# An antibody Fv against an ATP-cone domain-containing protein

The starting design was an antibody Fv that sat on a largely helical face of an ATP-cone domain-containing protein from Candidatus Saccharibacteria.

Target sequence: MVDTMLVKRGGGLEAYDPAKLRSSLAAACKSVRAPEGEAETSAALAVARVERWLMGRPEVTTADIRRKAAEALVVYNPEAAYIYQQHKNIS

Starting design: VH: QVQLVQSGAEVKKPGASVKVSCKASGYTFTLYIMTWVRQAPGQGLEWMGWIAAFGEYTNYAQRLQGRVTMTTDTSTSTAYMELRSLRSDDTAVYYCARMPPRIYRGGSSGFDPWGQGTLVTVSS VL: DIQMTQSPSSLSASVGDRVTITCRASQSIRNYLNWYQQKPGKAPKLLISAASRLQSGVPSRFSGSGSGTDFTLTISSLQPDDFATYYCQQIYSTAFTFGQGTKLEIK

Backbone model:
Amino acid sequence: MVDTMLVKRGGGLEAYDPAKLRSSLAAACKSVRAPEGEAETSAALAVARVERWLMGRPEVTTADIRRKAAEALVVYNPEAAYIYQQHKNIS
Amino acid sequence: QVQLVQSGAEVKKPGASVKVSCKASGYTFTLYIMTWVRQAPGQGLEWMGWIAAFGEYTNYAQRLQGRVTMTTDTSTSTAYMELRSLRSDDTAVYYCARMPPRIYRGGSSGFDPWGQGTLVTVSS
Amino acid sequence: DIQMTQSPSSLSASVGDRVTITCRASQSIRNYLNWYQQKPGKAPKLLISAASRLQSGVPSRFSGSGSGTDFTLTISSLQPDDFATYYCQQIYSTAFTFGQGTKLEIK
């Protein structure tokens, strides 16, 4: 279980939410026409990679987690990773 | 070099549970999805579900929702599939198979490699 | 769930024959279609992914074609090692369903 806190732009804290991240990554995949099966497997794998990076980190910024999520997603869907990184996720 | 080695055959009575293991070697276990597929005697292949090896994100076949649980132990690179409330029509060979992560233009890869299979016999 | 229907259910053929097996999806799956070979007592073996992409180590006499709903696996010149059951599989939807199989027997 990952207990990392996200440091927001204004300095506030928010608990890391894996379902929110997974949904955002799946939406990015679908926005570039990935079918639902591919979007769900890619998002699950990418979230898992982000969580491996989060282990042992009590706090990260929202910018850090977005960057790491994009890096993780590029392994599975480079076009979706680009859209996710460059624009607010479609959800 | 990449191998999936499954636990041995099991004989169970109706109503019992079975937990089949699948030990992976030769690749980075935490980067892949593990899938489970079963095959009743003389029948075709039935997809049961998948699990992301790290984080344990799952997706189960609708027919098995509520009866199946898939888990992993990353310290031993082992995936598990537990099927509860067994019935005689759950008699099958149960396979684990790796779903390679790389989806490059044109779609997902198929399942490769597969474990050797585990026969589960459910009889009274 | 997307239903996958194979034809024929079985066929007999001789070494050297050209063999064609078809697979039809109940809705478009684009090219998200895999083919597997299974011999008795053995695990399935992946032959083709993405409808037409031959897996490493699979003989070039195997080929796949099609997109949308209609797909074909072709063996250009049947060899003794090719007698097996063949399965198609879609991975387009969240439920990765298989066809019912086509058994290829020696004549």

All structures and outcomes here were computed, and none reflects a measured affinity. Numbering is sequential along each chain. Binder residues are marked heavy or light, and unmarked residues are the target's.

The heavy chain covered the helix running from E40 to R52. Heavy I33, W50 and M99 surrounded T41, heavy F54 lay over A48, E51, R52 and M55, and heavy Y57 reached P18, R22 and V47 while hydrogen-bonding to E51. Heavy T30 hydrogen-bonded to R52, and heavy P101 rested against Y76.

The light chain met the preceding loop and the start of that helix. Light Y32 and Y92 flanked P35, light T94 touched E36, and light F96 touched T41. Hydrogen bonds joined light R30 to the R33 backbone, light Y32 to E38, and the backbones of light Y92 and G37. Each variant was made from the running best and compared with it.

## The long helix and the P35 loop

Heavy W50N with light T94Y was predicted to weaken binding severely. Heavy W50 had covered E40, T41 and A44, and light T94 had touched E36, but the variant could not be placed reliably on the target. Removing one large ring while adding another nearby may have spoiled the fit, though neither swap was tested alone.

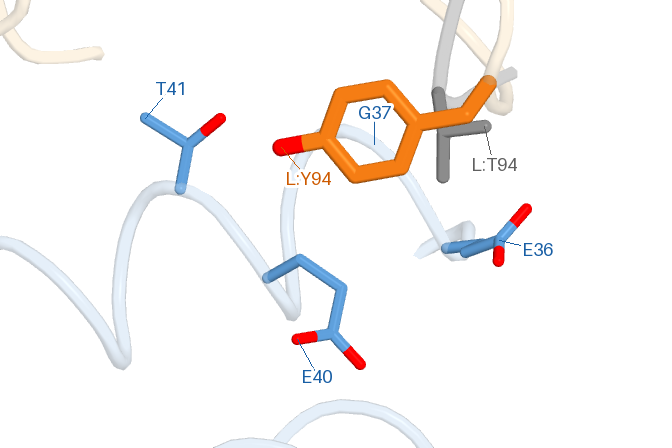
Light T94Y near target E36, G37, E40 and T41, with the old side chain gray, the new one orange and target residues blue. These views use one predicted model apiece and draw its polar contacts as dashes; the text follows the consensus of the predictions, so the two can differ.

Heavy L31F, F54Y and G107L, together with light Y32H, were predicted to be tolerated. Heavy F31 gained contact with R49 and a backbone hydrogen bond to Y76, while heavy Y54 kept A48 and R52 but let go of E51 and M55. The shorter light H32 stayed on P35 without bonding to E38, and heavy L107 remained out of contact. Gains and losses apparently balanced.

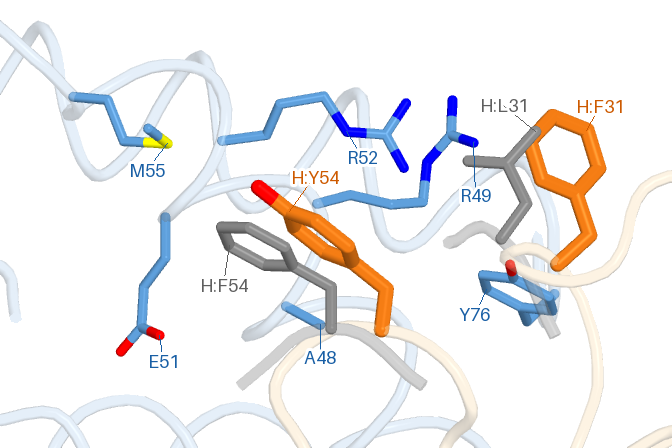
Heavy F54Y and L31F with target A48, R49, E51, R52, M55 and Y76.

Combining heavy L31A with light Y92E was predicted to be harmless. Heavy position 31 only grazed the target before and after. Light E92 still lay against P35, and its backbone bonded to E36 as well as G37. Because those bonds use main-chain atoms, they probably did not need an aromatic side chain.

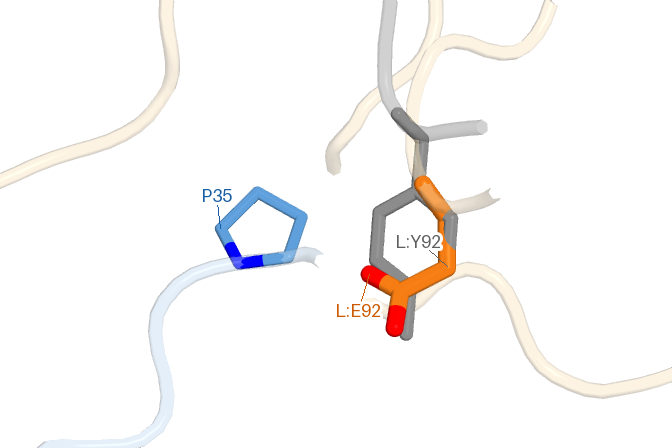
Light Y92E beside target P35.

A variant with heavy G55L, Y57F, T58V and R102K was computed to be unfavorable. Heavy L55 gained contact with V47, A48 and E51, and heavy K102 formed a salt bridge with E38. However, heavy F57 lacked the hydroxyl to bond with E51, and heavy V58 lost a faint contact with R22. The contacts did not single out a cause, although replacing glycine can strain a tight turn.

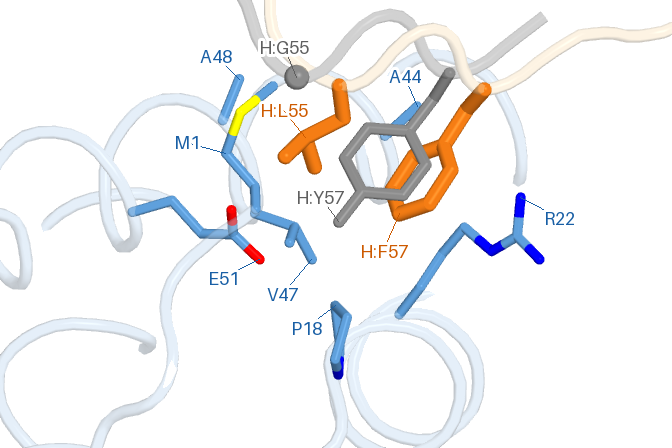
Heavy Y57F and G55L among target P18, R22, A44, V47, A48 and E51.

Heavy F54W plus Y57F was predicted to leave binding about the same. Heavy W54 covered A48, R52 and M55. Heavy F57 again gave up the E51 hydrogen bond, but its ring added A19 and A44 to its neighbors. Losing that bond was therefore unlikely to explain the previous setback by itself.

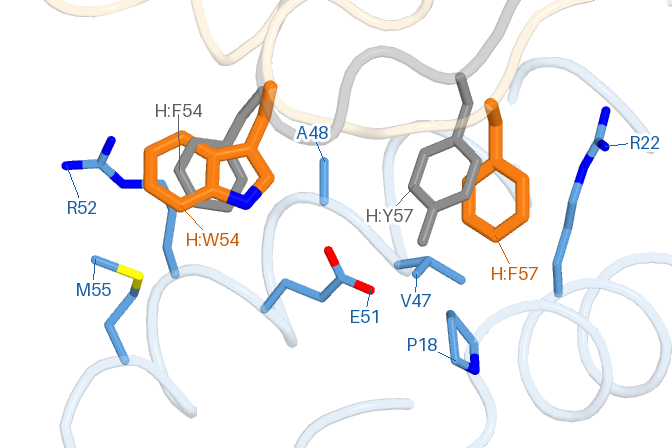
Heavy Y57F and F54W with target P18, R22, V47, A48, E51, R52 and M55.

## Around T41 and the neighboring loops

The pair heavy W50V and I103W was computed to be neutral. Valine was too short to keep the contacts of heavy W50 with E40, T41 and A44. Meanwhile heavy position 103, which had only brushed Y76, now laid a tryptophan across G37, E38 and T41. The new ring may have compensated for the old one.

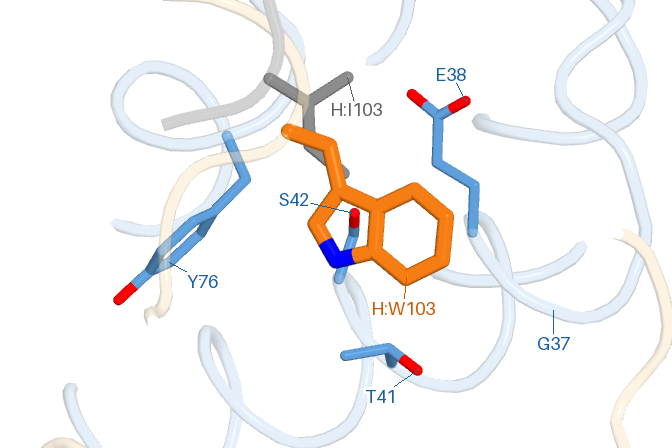
Heavy I103W near target G37, E38, T41, S42 and Y76.

Heavy I33M, W50S and G55H with light Y92M were predicted to be damaging. Light M92 preserved the P35 contact and the G37 backbone bond, but heavy S50 and H55 did not engage the target, and heavy M33 kept only L45. Heavy positions 33 and 50 and light F96 all lost T41, so uncovering that residue was a plausible cause. The glycine at heavy 55 had also been replaced again.

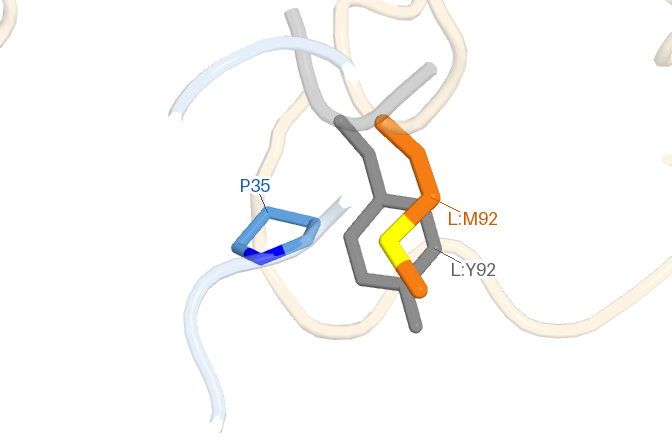
Light Y92M against target P35.

Swapping in heavy W50F and I103M was predicted to be tolerated. The smaller ring of heavy F50 retained T41 but not E40 or A44, which heavy Y57 picked up as it left V47 and E51. Heavy M103 merely skimmed V75. Neighbors seemed able to fill in for a smaller residue at heavy 50 while T41 stayed covered.

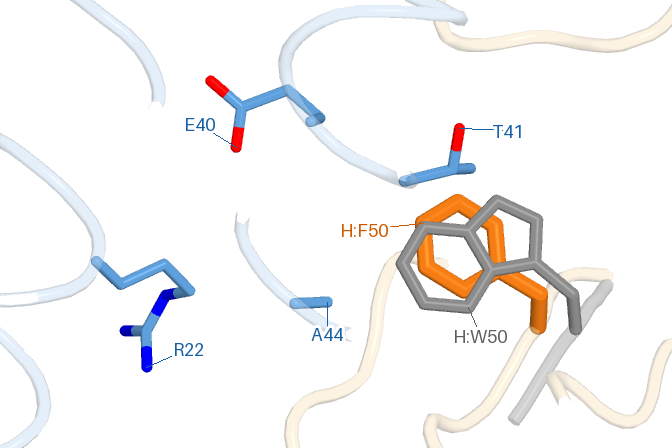
Heavy W50F with target R22, E40, T41 and A44.

Heavy L31F, A52R and I103V plus light S93E were computed to be strongly unfavorable. All these positions had been in only light contact, yet the variant had no dependable binding arrangement. Heavy A52 had sat close to A44, where a long, charged arginine would probably not fit. That made it the likelier culprit than the previously tolerated heavy L31F, though the other swaps could have contributed.

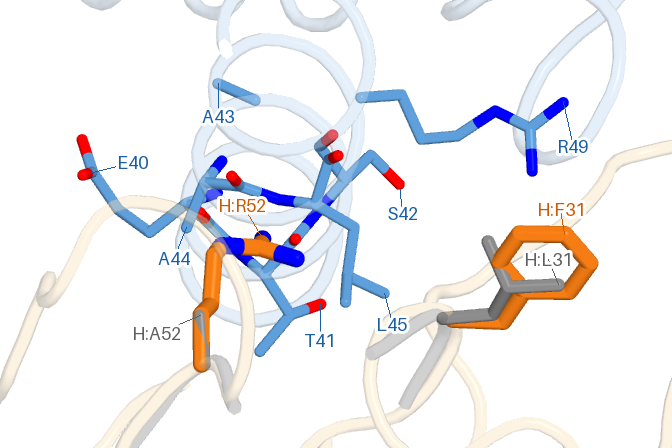
Heavy A52R and L31F, laid onto the earlier design's pose, near target E40, T41, A44, L45 and R49.

With heavy Y32F, F54S and Y57F and light Y92A, predicted binding was essentially unchanged. Heavy F32 still just brushed L45, heavy S54 lost the phenylalanine's contacts, and heavy F57 spread over P18, A19, R22, A44 and V47. Light A92 left P35 but bonded through its backbone to E36 and G37. Neither heavy 54 nor light 92 appeared to require a ring.

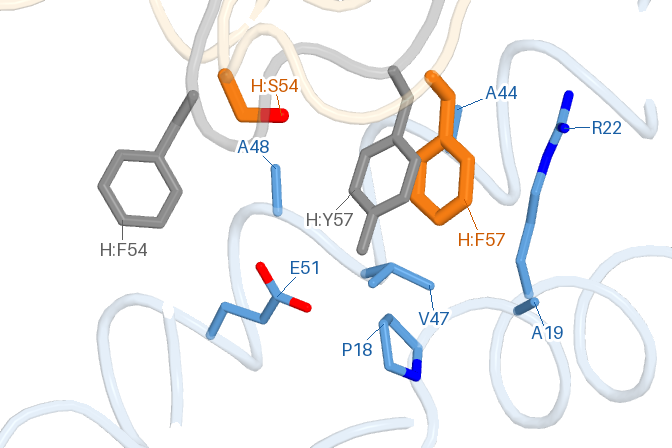
Heavy Y57F and F54S with target P18, A19, R22, A44, V47, A48 and E51.

## The CDR3 loops and light CDR1

Heavy R102L together with light R30V was predicted to weaken binding. Heavy position 102 traded a marginal contact with V75 for equally faint ones with T41, S42 and Y76. Light V30 could not make the arginine's hydrogen bond to the R33 backbone. Losing that bond, or losing positive charge near the acidic E36, E38 and E40, could have been responsible.

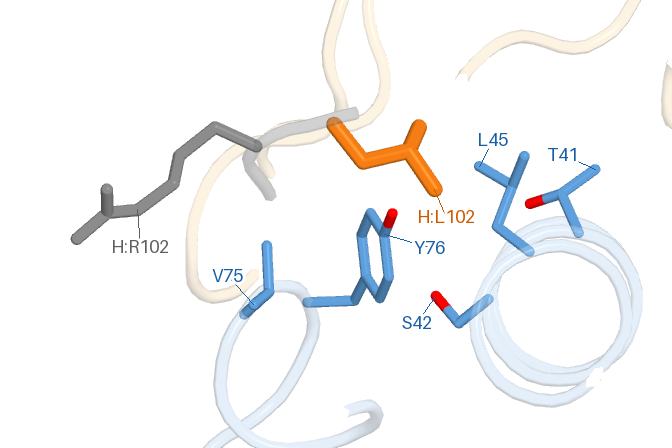
Heavy R102L near target T41, S42, L45, V75 and Y76.

Heavy Y104R with light T94S was predicted to strengthen binding. Light T94 had leaned on E36, whereas the smaller light S94 hydrogen-bonded to E40, and light F96 gained contact with G37. Heavy position 104 went from no lasting contact to brushing Y76. The new bond was the most visible gain, though the added positive charge may also have helped. Both swaps were carried into the new running best.

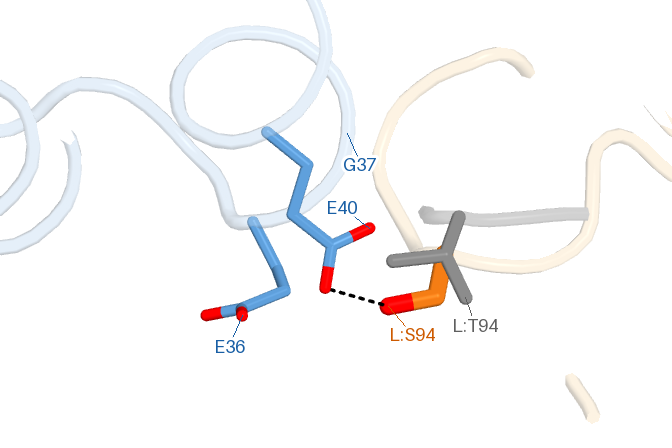
Light T94S beside target E36, G37 and E40.

Introducing heavy I33R and light Y32R was predicted to be very harmful. Heavy I33 had fitted against T41 and L45, and light Y32 against P35 and E38, but no trustworthy complex emerged for the variant. An arginine at heavy 33 would put a bulky charge on a largely nonpolar patch, making it the more suspect swap.

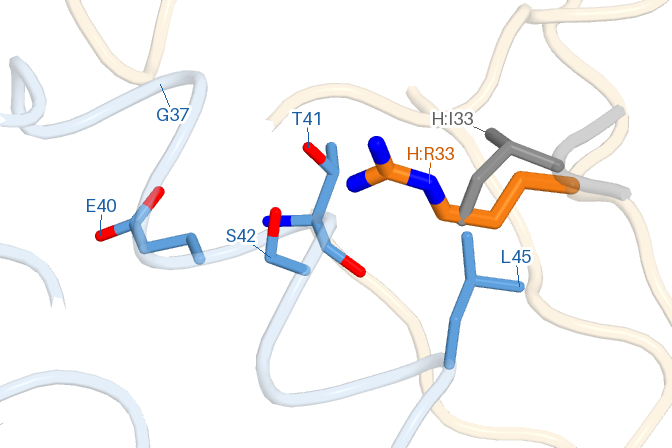
Heavy I33R, laid onto the earlier design's pose, with target G37, E40, T41, S42 and L45.

Reverting with heavy R104Y while adding light R30S was computed to be unfavorable. Heavy Y104 moved from the edge of Y76 onto P78, and light S30 lost the bond to the R33 backbone. Both variants that removed light R30 had thus fared worse, suggesting that its reach or charge mattered, although each also removed a heavy-chain arginine.

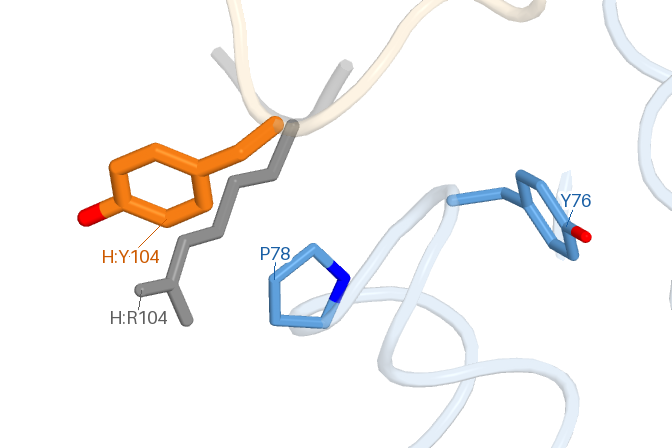
Heavy R104Y near target Y76 and P78.

## Across the helix face to Y76

Heavy F54L and M99Y, combined with light Y32R and Y92L, were predicted to be advantageous. Heavy M99 had drifted out of contact in the running best, and heavy Y99 now reached T41. Heavy L54 kept A48 and R52, exchanging E51 and M55 for R49. Light R32 and L92 both held P35, and the latter kept its backbone bonds to E36 and G37.

Nearby, heavy A52 settled onto A44 and L45 and the heavy L31 backbone bonded to Y76, although light R32 made no bond to E38 and light S94 lost its bond to E40. A closer fit along the helix may explain the gain, but no swap could be credited alone. All four entered the running best. Since light Y32R was acceptable here, suspicion for the earlier failure fell further on heavy I33R.

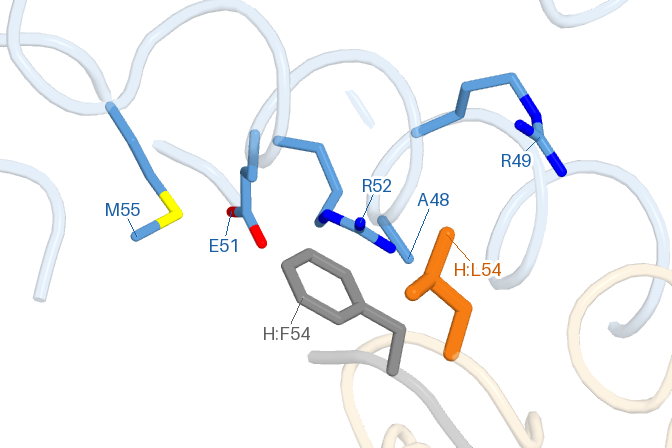
Heavy F54L with target A48, R49, E51, R52 and M55.

Heavy P101L paired with light S94Y was predicted to weaken binding drastically. Heavy P101 had nestled among T41, L45 and Y76, and light S94 had touched E40, but the variant's position on the target was uncertain. Leucine may have disturbed a loop shaped by proline. Tyrosine at light 94 had also appeared in an earlier severe failure, so its rigid bulk was just as suspect.

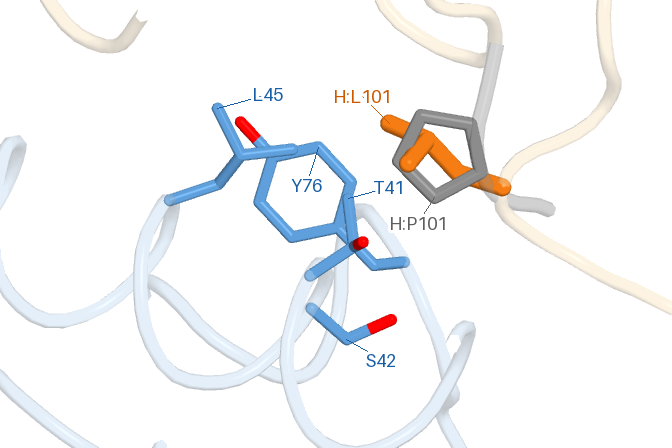
Heavy P101L among target T41, S42, L45 and Y76.

Heavy L31F with light S94R was predicted to be harmless, with no clear gain. Heavy F31 added R49 and kept the backbone bond to Y76. Light R94 lay along E36 and E40 and formed a salt bridge with E40, so a long, flexible side chain could evidently fit there. The contacts did not explain why these additions brought no improvement, and the running best stayed as it was.

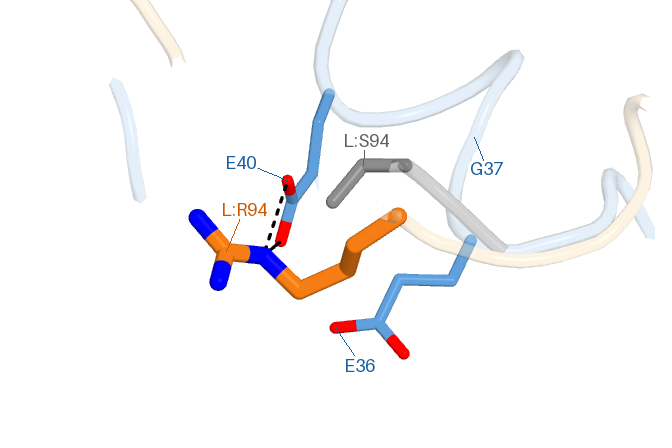
Light S94R with target E36, G37 and E40.

## The final interface

The overall best design carried heavy F54L, M99Y and Y104R and light Y32R, Y92L and T94S. It was predicted to bind far better than the start, with a confidently modelled interface.

Final design: VH: QVQLVQSGAEVKKPGASVKVSCKASGYTFTLYIMTWVRQAPGQGLEWMGWIAALGEYTNYAQRLQGRVTMTTDTSTSTAYMELRSLRSDDTAVYYCARYPPRIRRGGSSGFDPWGQGTLVTVSS VL: DIQMTQSPSSLSASVGDRVTITCRASQSIRNRLNWYQQKPGKAPKLLISAASRLQSGVPSRFSGSGSGTDFTLTISSLQPDDFATYYCQQILSSAFTFGQGTKLEIK

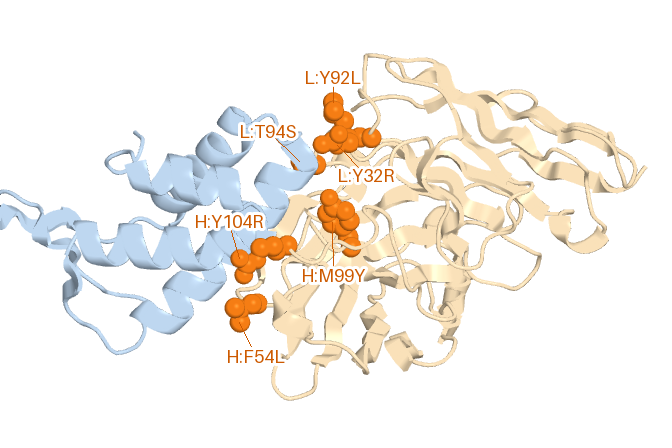
The whole final complex, with the target pale blue, the binder pale orange and side chains that differ from the start as orange spheres.

The predictions favored close, mostly nonpolar coverage of target T41, A44 and L45. That came from isoleucine at heavy 33, alanine at heavy 52, aromatic rings at heavy 50 and 99, and proline at heavy 101, which also met Y76. Heavy 50 could shrink in variants where other residues covered T41. Further along the helix, tyrosine or phenylalanine suited heavy 57, while heavy 54 accepted side chains from serine to tryptophan.

Around the target's P35 loop and its neighboring glutamates, the predictions favored keeping arginine at light 30 for the R33 backbone, and serine or arginine at light 94 facing E40. Light 92 kept its backbone bond to G37 with every side chain tried, and light 32 could meet P35 with tyrosine, histidine or arginine.

The swaps to avoid, all inferred from combined changes, were arginine at heavy 33 or 52, tyrosine at light 94, and leucine at heavy 101. Replacing heavy G55, heavy R102 or light R30, or reverting heavy R104, likewise occurred only in variants predicted to bind more weakly.